# Engineering a nanobody against a SUI1 domain protein

The target is a SUI1 domain-containing protein from Oxymonadida, possibly one domain of a longer chain. The binding site spans helices and loops, with a hydrophobic patch flanked by charged side chains.

Target sequence: MSTNIPGITQVDPFKSEIEETAAGADGLIHLRVQNRVGKKKVTTITGFNDMVNFDAVLKRLQKDFNCGGSIVDDKEFGRVLRVNGDFRDQLKKFLVDNGMVHENQIKIHVG

Starting nanobody: QVQLVESGGGLVQPGRSLRLSCAASGYISSDQQMAWYRQAPGKQRELVASIVPDLMIQYADSVKGRFTISRDNGKNTVYLQMNSLKPEDTAVYYCNVYGPSYWGQGTQVTVSS

Modelled complex:
Amino acid sequence: MSTNIPGITQVDPFKSEIEETAAGADGLIHLRVQNRVGKKKVTTITGFNDMVNFDAVLKRLQKDFNCGGSIVDDKEFGRVLRVNGDFRDQLKKFLVDNGMVHENQIKIHVG
Amino acid sequence: QVQLVESGGGLVQPGRSLRLSCAASGYISSDQQMAWYRQAPGKQRELVASIVPDLMIQYADSVKGRFTISRDNGKNTVYLQMNSLKPEDTAVYYCNVYGPSYWGQGTQVTVSS
Repeated sequence: MSTNIPGITQVDPFKSEIEETAAGADGLIHLRVQNRVGKKKVTTITGFNDMVNFDAVLKRLQKDFNCGGSIVDDKEFGRVLRVNGDFRDQLKKFLVDNGMVHENQIKIHVG
Repeated sequence: QVQLVESGGGLVQPGRSLRLSCAASGYISSDQQMAWYRQAPGKQRELVASIVPDLMIQYADSVKGRFTISRDNGKNTVYLQMNSLKPEDTAVYYCNVYGPSYWGQGTQVTVSS
């Protein structure tokens, strides 16, 4: 399919999106679930770049998912968002729907 | 359908400021990413700044500390405050709403002595 607009430099209407996203240097956001004491689960999010407002994101997730959570610094992964519960699928939808990441930038880890 | 109209461009001297506005008509979600891109003569269009309201703001390295993006959720309007303008900032500035189909027609910014 092509579009012709007289007097305008053509832009490919099917161009790949080259939009800034929340993903940092490796280009991926990692969603993991870890088991806690008492069969409780915690979902962690790693891979966000410095431009993400971690406090605001945590607050929004706590409201939308009705859950607790925290922000921690990890020696390996840097700044990590944690939410109490298994919210991997809901987190993927939240981040993709608002345009913070593209779907292919999210890796959901099993286990 | 969404239409985007940029305004606020002009000719200014280096070191001065401009504020660009982009008004959207039609529906835009309050969480939807909006962005400013620019295209200088002979160059590819490049991202200048993007905003997901309250959650994420990103800037190109060349404009960090000088430009500020913001969004007025009540008016479906995104702004770009451009301080300390340099000749290298000369370009047509385009407003974008997330996804490939919603672009404005652009507003010219010229920075010259």

Numbering is sequential along each chain and follows no antibody scheme. The nanobody's second complementarity-determining region (CDR2) covers the patch, which includes target Ala22, Met51, Ala56, Val57, Phe94 and Met100. CDR1 reaches target Arg60, CDR3 meets target Gly99, and the framework rests on target Glu20.

All structures and binding outcomes here are computational estimates, and none has been measured. Each mutant is compared with the parent, the best design so far, which is initially the starting nanobody. Mutations are always in the nanobody, and target residues are labelled as such.

## Mutant 1

Leu55→His is paired with Tyr98→Phe. In CDR2, Leu55 packs against target Ala56, Val57, Phe94 and Met100 and shares a backbone hydrogen bond with target Asn53. In CDR3, Tyr98 rests on target Gly99.

The pair is predicted to weaken binding, and no reliable complex emerges. Polar histidine may suit the hydrophobic patch poorly, although the missing tyrosine hydroxyl could also matter.

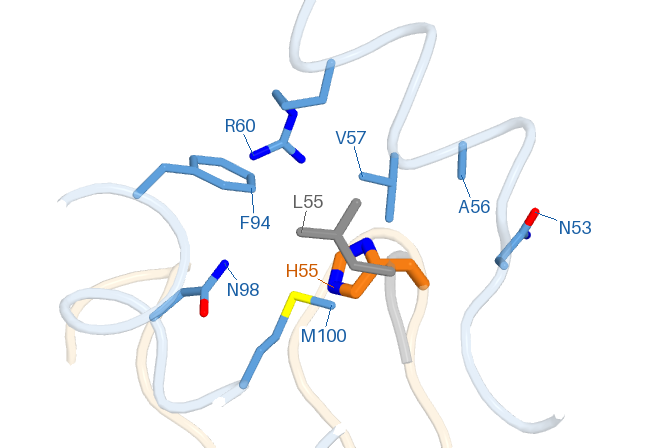
Leu55→His overlaid on the parent's pose, with the old side chain gray, the new one orange, and target residues including Val57, Phe94 and Met100 blue. The close-ups each come from a single predicted structure, whose polar contacts are dashed; the discussion ignores those that don't recur across predictions.

## Mutant 2

This mutant combines Ser50→Ala and Met56→Trp in CDR2 with Asn96→Gln in CDR3. Met56 lies against target Ala22, Met51 and Met100, while the others make no persistent contact.

Predicted affinity is lower. The nanobody cannot be placed confidently, perhaps because a rigid indole is too large for the space that flexible methionine fills.

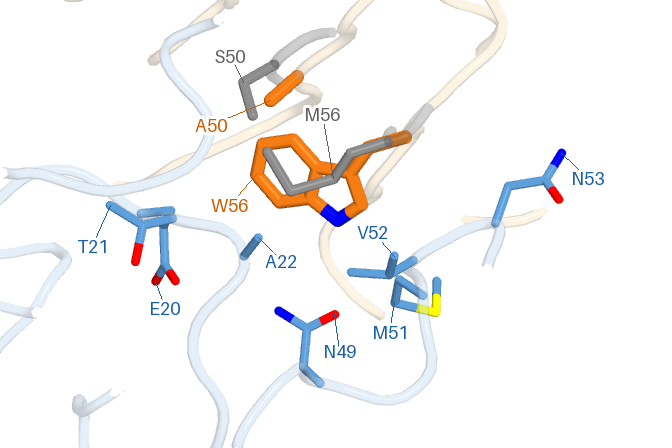
Met56→Trp and Ser50→Ala, shown with target Glu20, Ala22 and Met51.

## Mutant 3

Asp31→Asn removes the CDR1 charge that forms a salt bridge with target Arg60. Alongside it, Asn96→Tyr enlarges a residue with no steady partner.

These mutations are predicted to be deleterious, and the binding geometry becomes uncertain. Leaving target Arg60 without an acidic partner is a plausible cost, though the new tyrosine may contribute.

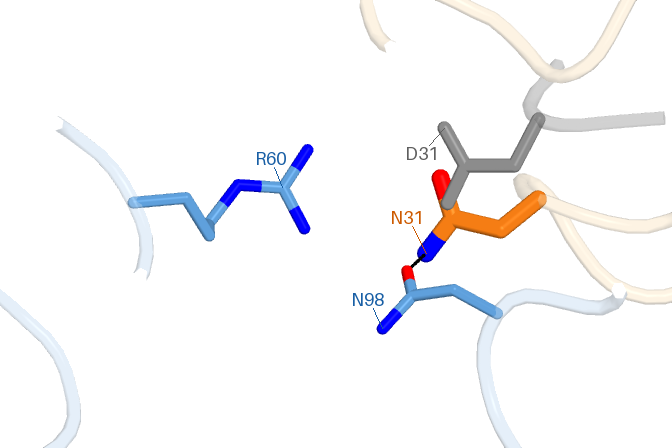
Asp31→Asn, shown with target Arg60 and Asn98.

## Mutant 4

Asp31→Glu lengthens the side chain paired with target Arg60, and Leu55→Phe replaces the leucine on the hydrophobic patch with an aromatic residue.

The combination is predicted to destabilize the complex, and it yields no dependable pose. Since charge and hydrophobicity are preserved, size or shape probably matters at one or both positions.

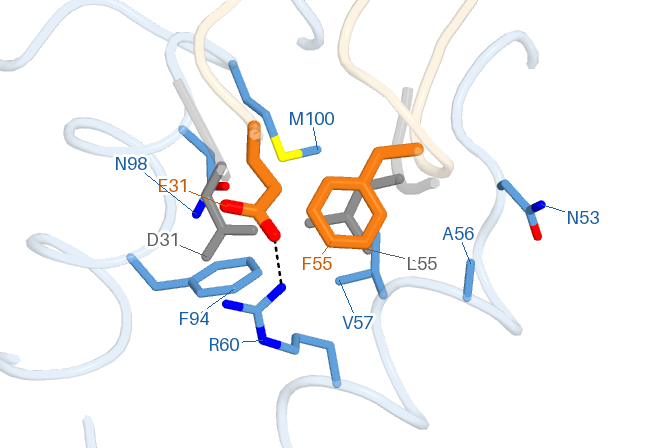
Leu55→Phe and Asp31→Glu, with target Val57, Arg60, Phe94 and Met100.

## Mutant 5

Leu55→Val shortens the residue touching target Val57 and Phe94, while Asn96→Arg adds charge at a position without stable contacts.

Binding is predicted to weaken, with no well-defined complex. Valine may not reach as far into the patch as leucine, but its effect cannot be separated from that of arginine.

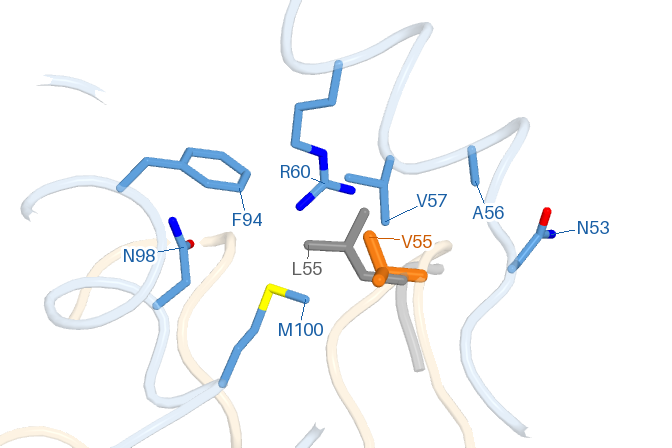
Leu55→Val, with target Ala56, Val57, Phe94 and Met100.

## Mutant 6

Ser50→Leu in CDR2 and Gly99→His in CDR3 enlarge residues that have no consistent contact with the target.

The change is predicted to be neutral, so the parent is retained. Leu50 grazes target Glu20, and His99 packs against target Val96 and Asp97. These added contacts bring no evident gain, and the contacts alone do not explain why.

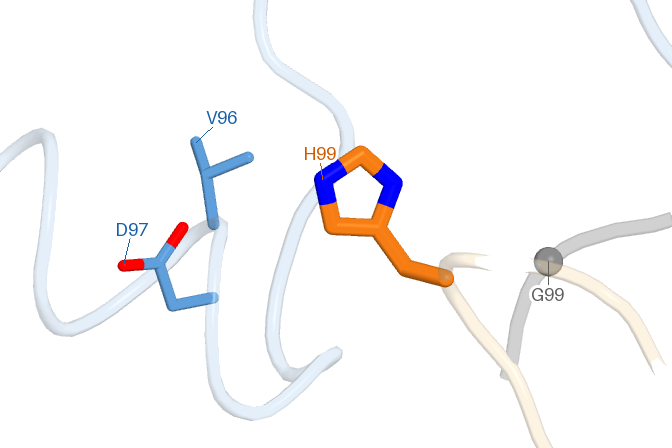
Gly99→His beside target Val96 and Asp97, with the parent overlaid on the mutant's pose.

## Mutant 7

Asp54→Glu extends a CDR2 residue that only brushes target Asn53, Ala56 and Arg60. Pro100→Thr changes a CDR3 residue with no lasting contact.

Predicted affinity falls, and the model finds no convincing pose. So little direct contact is at stake that the cause is unclear, although either mutation could alter loop shape.

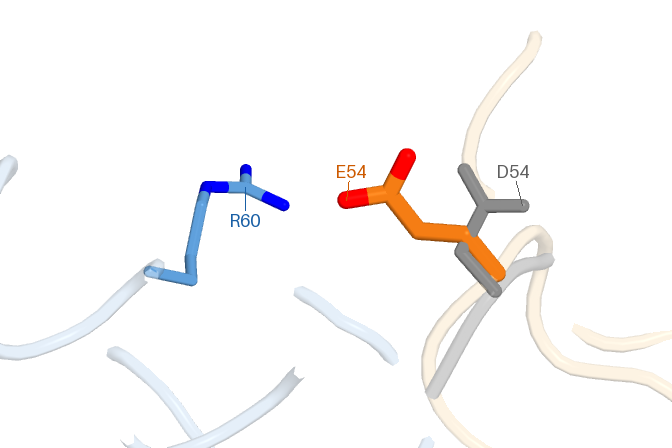
Asp54→Glu, shown with target Arg60.

## Mutant 8

Leu55→Glu and Pro100→Lys both introduce charge. Leu55 sits on the hydrophobic patch, whereas Pro100 has no regular target partner.

This mutant is predicted to bind more weakly, and its placement is unresolved. A likely reason is the cost of stripping water from a carboxylate to set it among nonpolar side chains, though lysine may add a penalty.

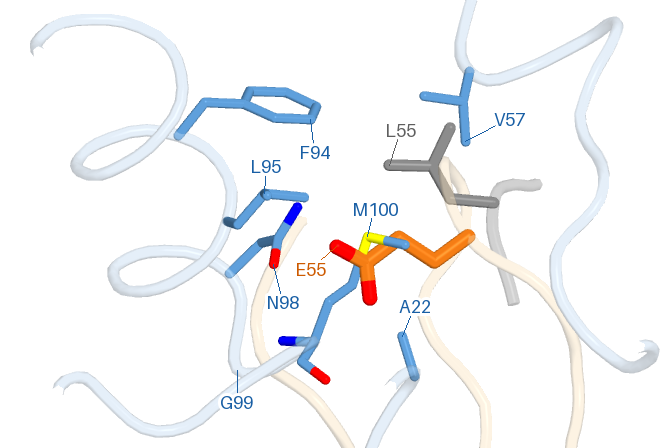
Leu55→Glu overlaid on the parent's pose, with target Val57, Phe94 and Met100.

## Mutant 9

Asp54→Phe and Ile57→Val both lie in CDR2. Asp54 lightly touches target Asn53, Ala56 and Arg60, and Ile57 skims target Met51.

Together they are predicted to be deleterious. Without a trustworthy pose the explanation is tentative, but these residues may help shape the loop that presents Leu55 and Met56.

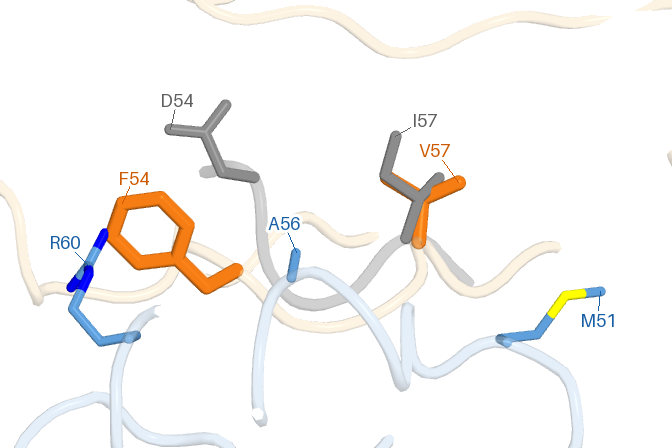
Asp54→Phe and Ile57→Val overlaid on the parent's pose, with target Met51, Ala56 and Arg60.

## Mutant 10

Ser50→Phe adds a ring where there is no steady contact, and Tyr98→Phe removes the hydroxyl from the residue lying on target Gly99.

The mutations are predicted to destabilize the complex, leaving its geometry in doubt. Crowding at position 50 or loss of a polar group at position 98 could be responsible.

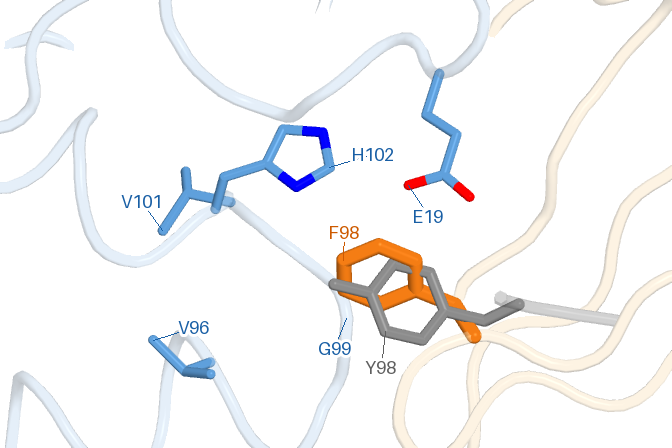
Tyr98→Phe, with target Glu19, Val96, Gly99 and His102.

## Mutant 11

Asp31→Asn and Gln33→Arg in CDR1 accompany Pro53→Glu in CDR2. Asp31 forms the salt bridge with target Arg60, which Pro53 only grazes, and Gln33 hydrogen-bonds to the backbone of target Gly99.

Predicted affinity is much higher, and this mutant becomes the parent. Glu53 now pairs with target Arg60, while Asn31 packs against target Asn98. Arg33 lies on target Gly99 and forms a backbone-to-backbone hydrogen bond with target Asn98. Asp54 also gains a backbone hydrogen bond to target Asn53.

Asp31→Asn also appears in mutant 3, but here another acid takes over the salt bridge, which may make it tolerable. No single mutation can be credited with the gain.

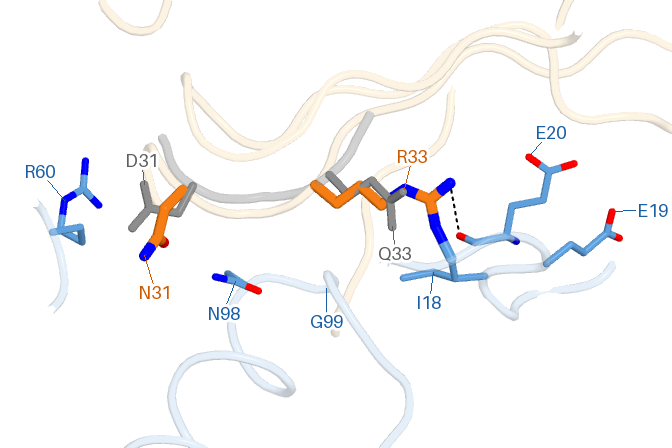
Gln33→Arg and Asp31→Asn, with target Glu20, Arg60, Asn98 and Gly99.

## Mutant 12

Met56→Leu and Gln58→Ile alter CDR2. In the new parent, Met56 contacts target Ala22, Met51, Val52 and Met100, and Gln58 contacts target Glu20 and Met51.

The pair is predicted to strengthen binding and is carried forward. Leu56 and Ile58 keep those partners, Ile58 adds target Thr21, and Tyr98 gains packing against target Asn98. Branched, less flexible hydrophobic side chains may fit this surface while giving up less freedom of motion.

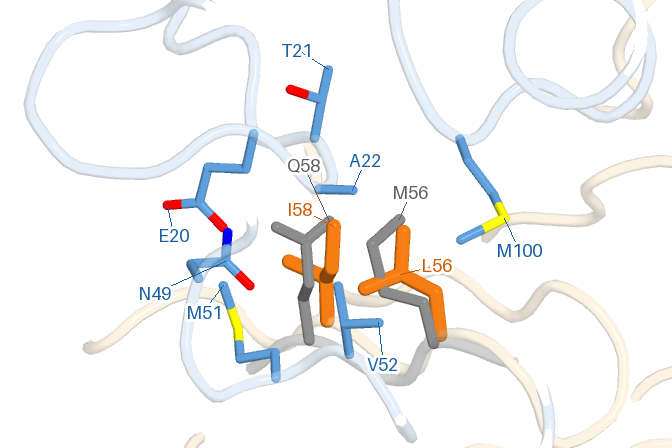
Met56→Leu and Gln58→Ile, with target Glu20, Thr21, Ala22, Met51 and Met100.

## Mutant 13

Arg33→Tyr is combined with Ile58→Asn. Arg33 engages the backbone of target Asn98 and rests on target Gly99, while Ile58 covers target Glu20, Thr21 and Met51.

Predicted affinity drops sharply, and no credible pose remains. Tyrosine may disturb the close approach of the backbones, and asparagine offers less nonpolar surface than isoleucine.

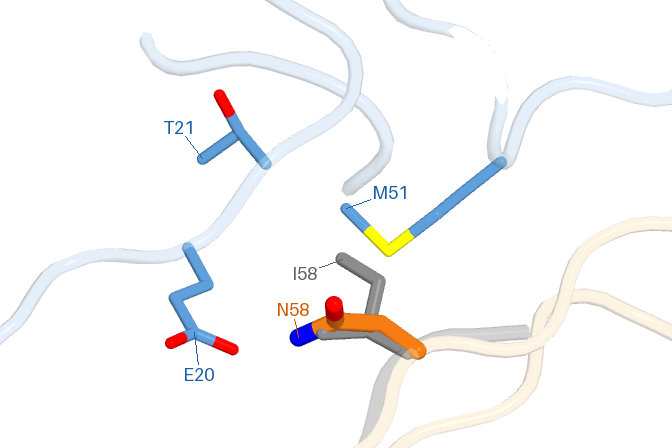
Ile58→Asn overlaid on the parent's pose, with target Glu20, Thr21 and Met51.

## Mutant 14

Ile58→Asn now comes with Gln32→Ala in CDR1. Ile58 packs against target Glu20, Thr21 and Met51, whereas Gln32 makes only glancing contact with target Asn98.

The mutations are predicted to be strongly deleterious. Asn58 hydrogen-bonds to the backbone of target Glu20 and still touches target Met51, but loses target Thr21. The nanobody shifts, breaking the backbone bond of Arg33 and the packing of Tyr98 with target Asn98. The new hydrogen bond apparently cannot repay these losses. Both Asn58 mutants point toward a preference for isoleucine, although neither isolates it.

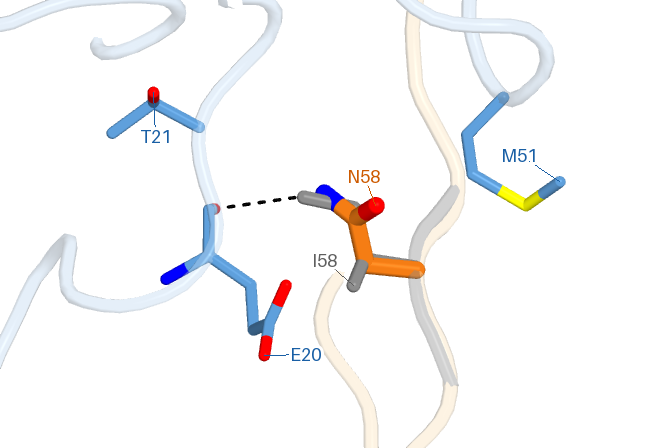
Ile58→Asn near target Glu20, Thr21 and Met51, with the parent overlaid on the mutant's pose.

## Mutant 15

The mutations are Asp54→Asn, Leu55→Trp and Tyr98→Gln. Asp54 and Leu55 make backbone hydrogen bonds with target Asn53, and Leu55 occupies the hydrophobic patch. In this parent, Tyr98 hydrogen-bonds to the backbone of target Val96 and lies against target Asn98 and Gly99.

The set is predicted to destabilize the complex greatly, and no reliable arrangement is found. Tryptophan may overfill the patch, while glutamine probably cannot reproduce the packing of an aromatic ring.

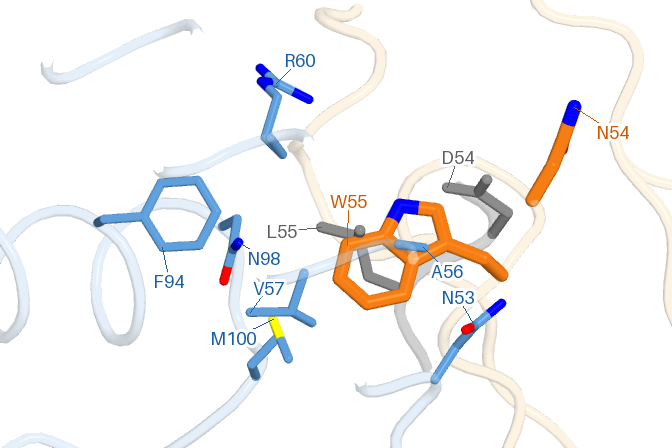
Leu55→Trp and Asp54→Asn overlaid on the parent's pose, with target Asn53, Val57, Arg60 and Phe94.

## Mutant 16

Gly99→Trp and Pro100→Ser change adjacent CDR3 residues, neither of which holds a steady contact with the target.

The pair is predicted to be beneficial, and the mutant becomes the parent. The pose shifts, with Trp99 packing against target Glu20, Thr21, Gly99 and His102. Arg33 gains a salt bridge with target Glu20, and Tyr98 adds packing against target Val96 and Asp97.

The broad indole plausibly spans a surface that histidine does not engage in mutant 6, although the parents differ. Ser100 has no stable partner, but removing proline may let the loop adjust.

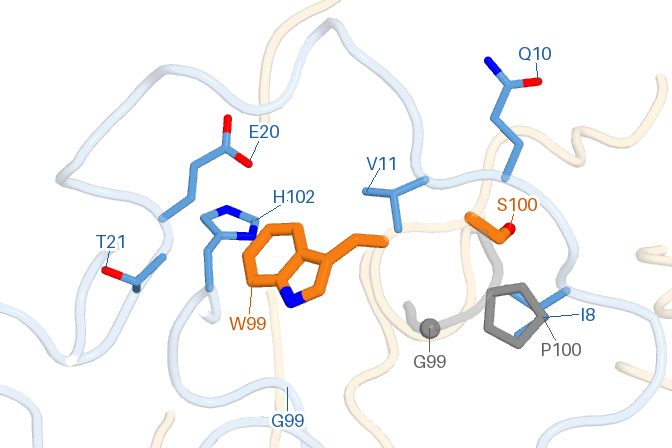
Gly99→Trp and Pro100→Ser with target Glu20, Thr21, Gly99 and His102, the parent overlaid on the mutant's pose.

## Mutant 17

Leu55→Gln accompanies Ser100→Thr and Tyr102→Lys in CDR3. Of the original residues, only Leu55 consistently touches the target, at the hydrophobic patch and the backbone of target Asn53.

Binding is predicted to be far weaker, with no settled pose. Placing a polar amide on the patch is the likeliest cause, though indirect effects from CDR3 remain possible.

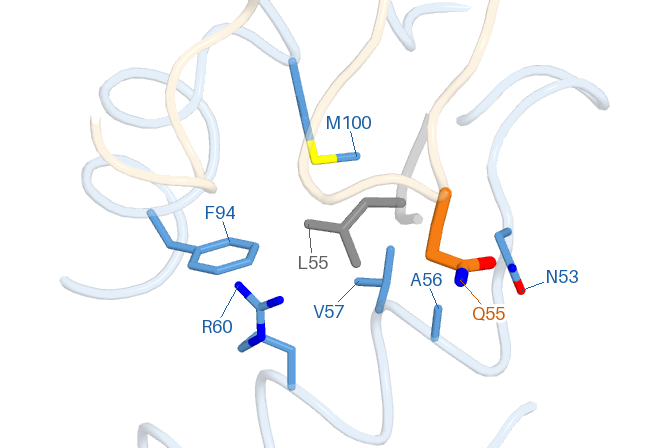
Leu55→Gln overlaid on the parent's pose, with target Asn53, Val57, Phe94 and Met100.

## Mutant 18

Val97→Ile, Tyr98→Phe and Tyr102→Ile all fall in CDR3. Tyr98 hydrogen-bonds to the backbone of target Val96 and packs along target Val96 through Gly99. The other positions lack persistent contacts.

Predicted affinity is much lower. The nanobody moves, Phe98 merely brushes target Glu20, and neither isoleucine finds a steady partner. Arg33 loses its salt bridge and its contacts with target Asn98 and Gly99, bonding instead to the backbone of target Glu20. New packing of Asp54 on target Ala56 and Leu55 on target Asn98 does not appear to compensate. The tyrosine hydroxyl may anchor CDR3, although the accompanying mutations could also reshape the loop.

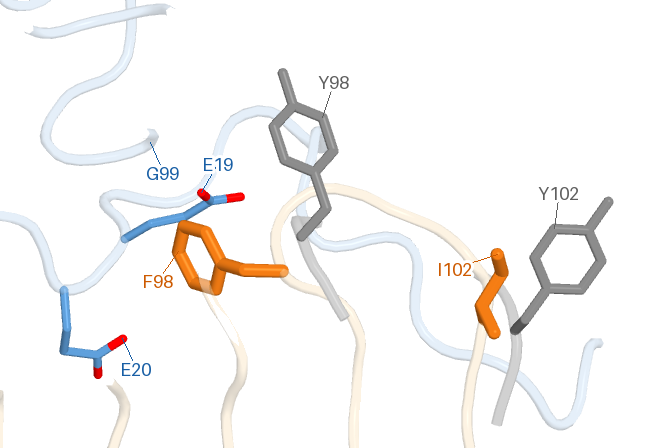
Tyr98→Phe and Tyr102→Ile with target Glu19, Glu20 and Gly99, the parent overlaid on the mutant's pose.

## Mutant 19

Arg33→Ile joins Leu56→Thr and Ile57→Val. Arg33 pairs with target Glu20 and contacts target Asn98 and Gly99. Leu56 packs against target Ala22, Met51, Val52 and Met100, while Ile57 scarcely reaches target Met51.

The combination is predicted to weaken binding severely, and the complex cannot be modelled with confidence. Loss of the positive charge at position 33 and of hydrophobic bulk at position 56 offers a reasonable explanation.

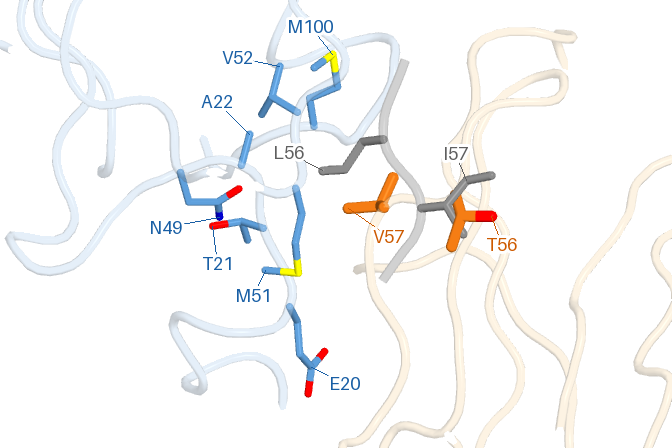
Leu56→Thr and Ile57→Val overlaid on the parent's pose, with target Ala22, Met51, Val52 and Met100.

## The final design and what the target favors

The best design is mutant 16, whose predicted affinity is far higher than that of the starting nanobody and whose interface is modelled confidently. It carries Asp31→Asn, Gln33→Arg, Pro53→Glu, Met56→Leu, Gln58→Ile, Gly99→Trp and Pro100→Ser.

Final nanobody: QVQLVESGGGLVQPGRSLRLSCAASGYISSNQRMAWYRQAPGKQRELVASIVEDLLIIYADSVKGRFTISRDNGKNTVYLQMNSLKPEDTAVYYCNVYWSSYWGQGTQVTVSS

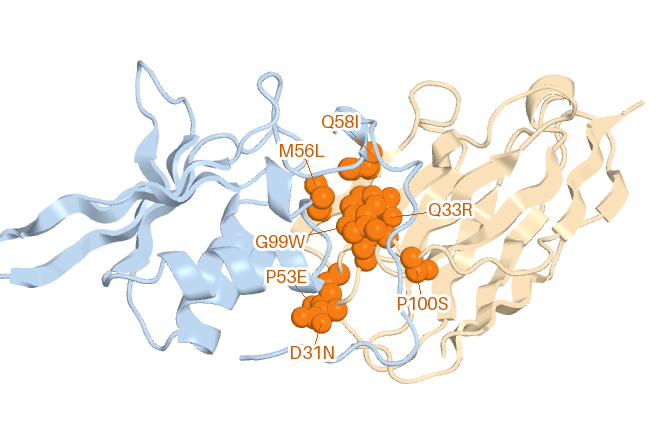
The final complex, with the target pale blue, the nanobody pale orange, and side chains that differ from the start as orange spheres.

Because every mutant carries several mutations, preferences at individual positions are inferences. At the center, the predictions favor medium-sized aliphatic side chains in CDR2: Leu55 against target Val57 and Phe94, Leu56 against target Met51 and Met100, and Ile58 against target Thr21 and Met51. The nanobody's Val52 adds packing on target Asn98 and Met100, and backbone hydrogen bonds tie the loop to target Asn53.

Around this core, the predictions favor complementary charges, with Glu53 facing target Arg60 and Arg33 facing target Glu20. That target glutamate also receives a hydrogen bond from framework Tyr37 and packing from Leu47, while Gln32 bonds to the backbone of target Asp97. In CDR3 the favored residues are aromatic: Tyr98, which can both pack and hydrogen-bond to the backbone of target Val96, and Trp99, which reaches from target Glu20 to target His102.

The predictions argue against polar, charged, smaller or aromatic replacements for Leu55, against tryptophan or threonine at position 56, and against asparagine at position 58. They also discourage replacing Asp54 or Arg33, removing the Tyr98 hydroxyl, or leaving target Arg60 without an acidic partner.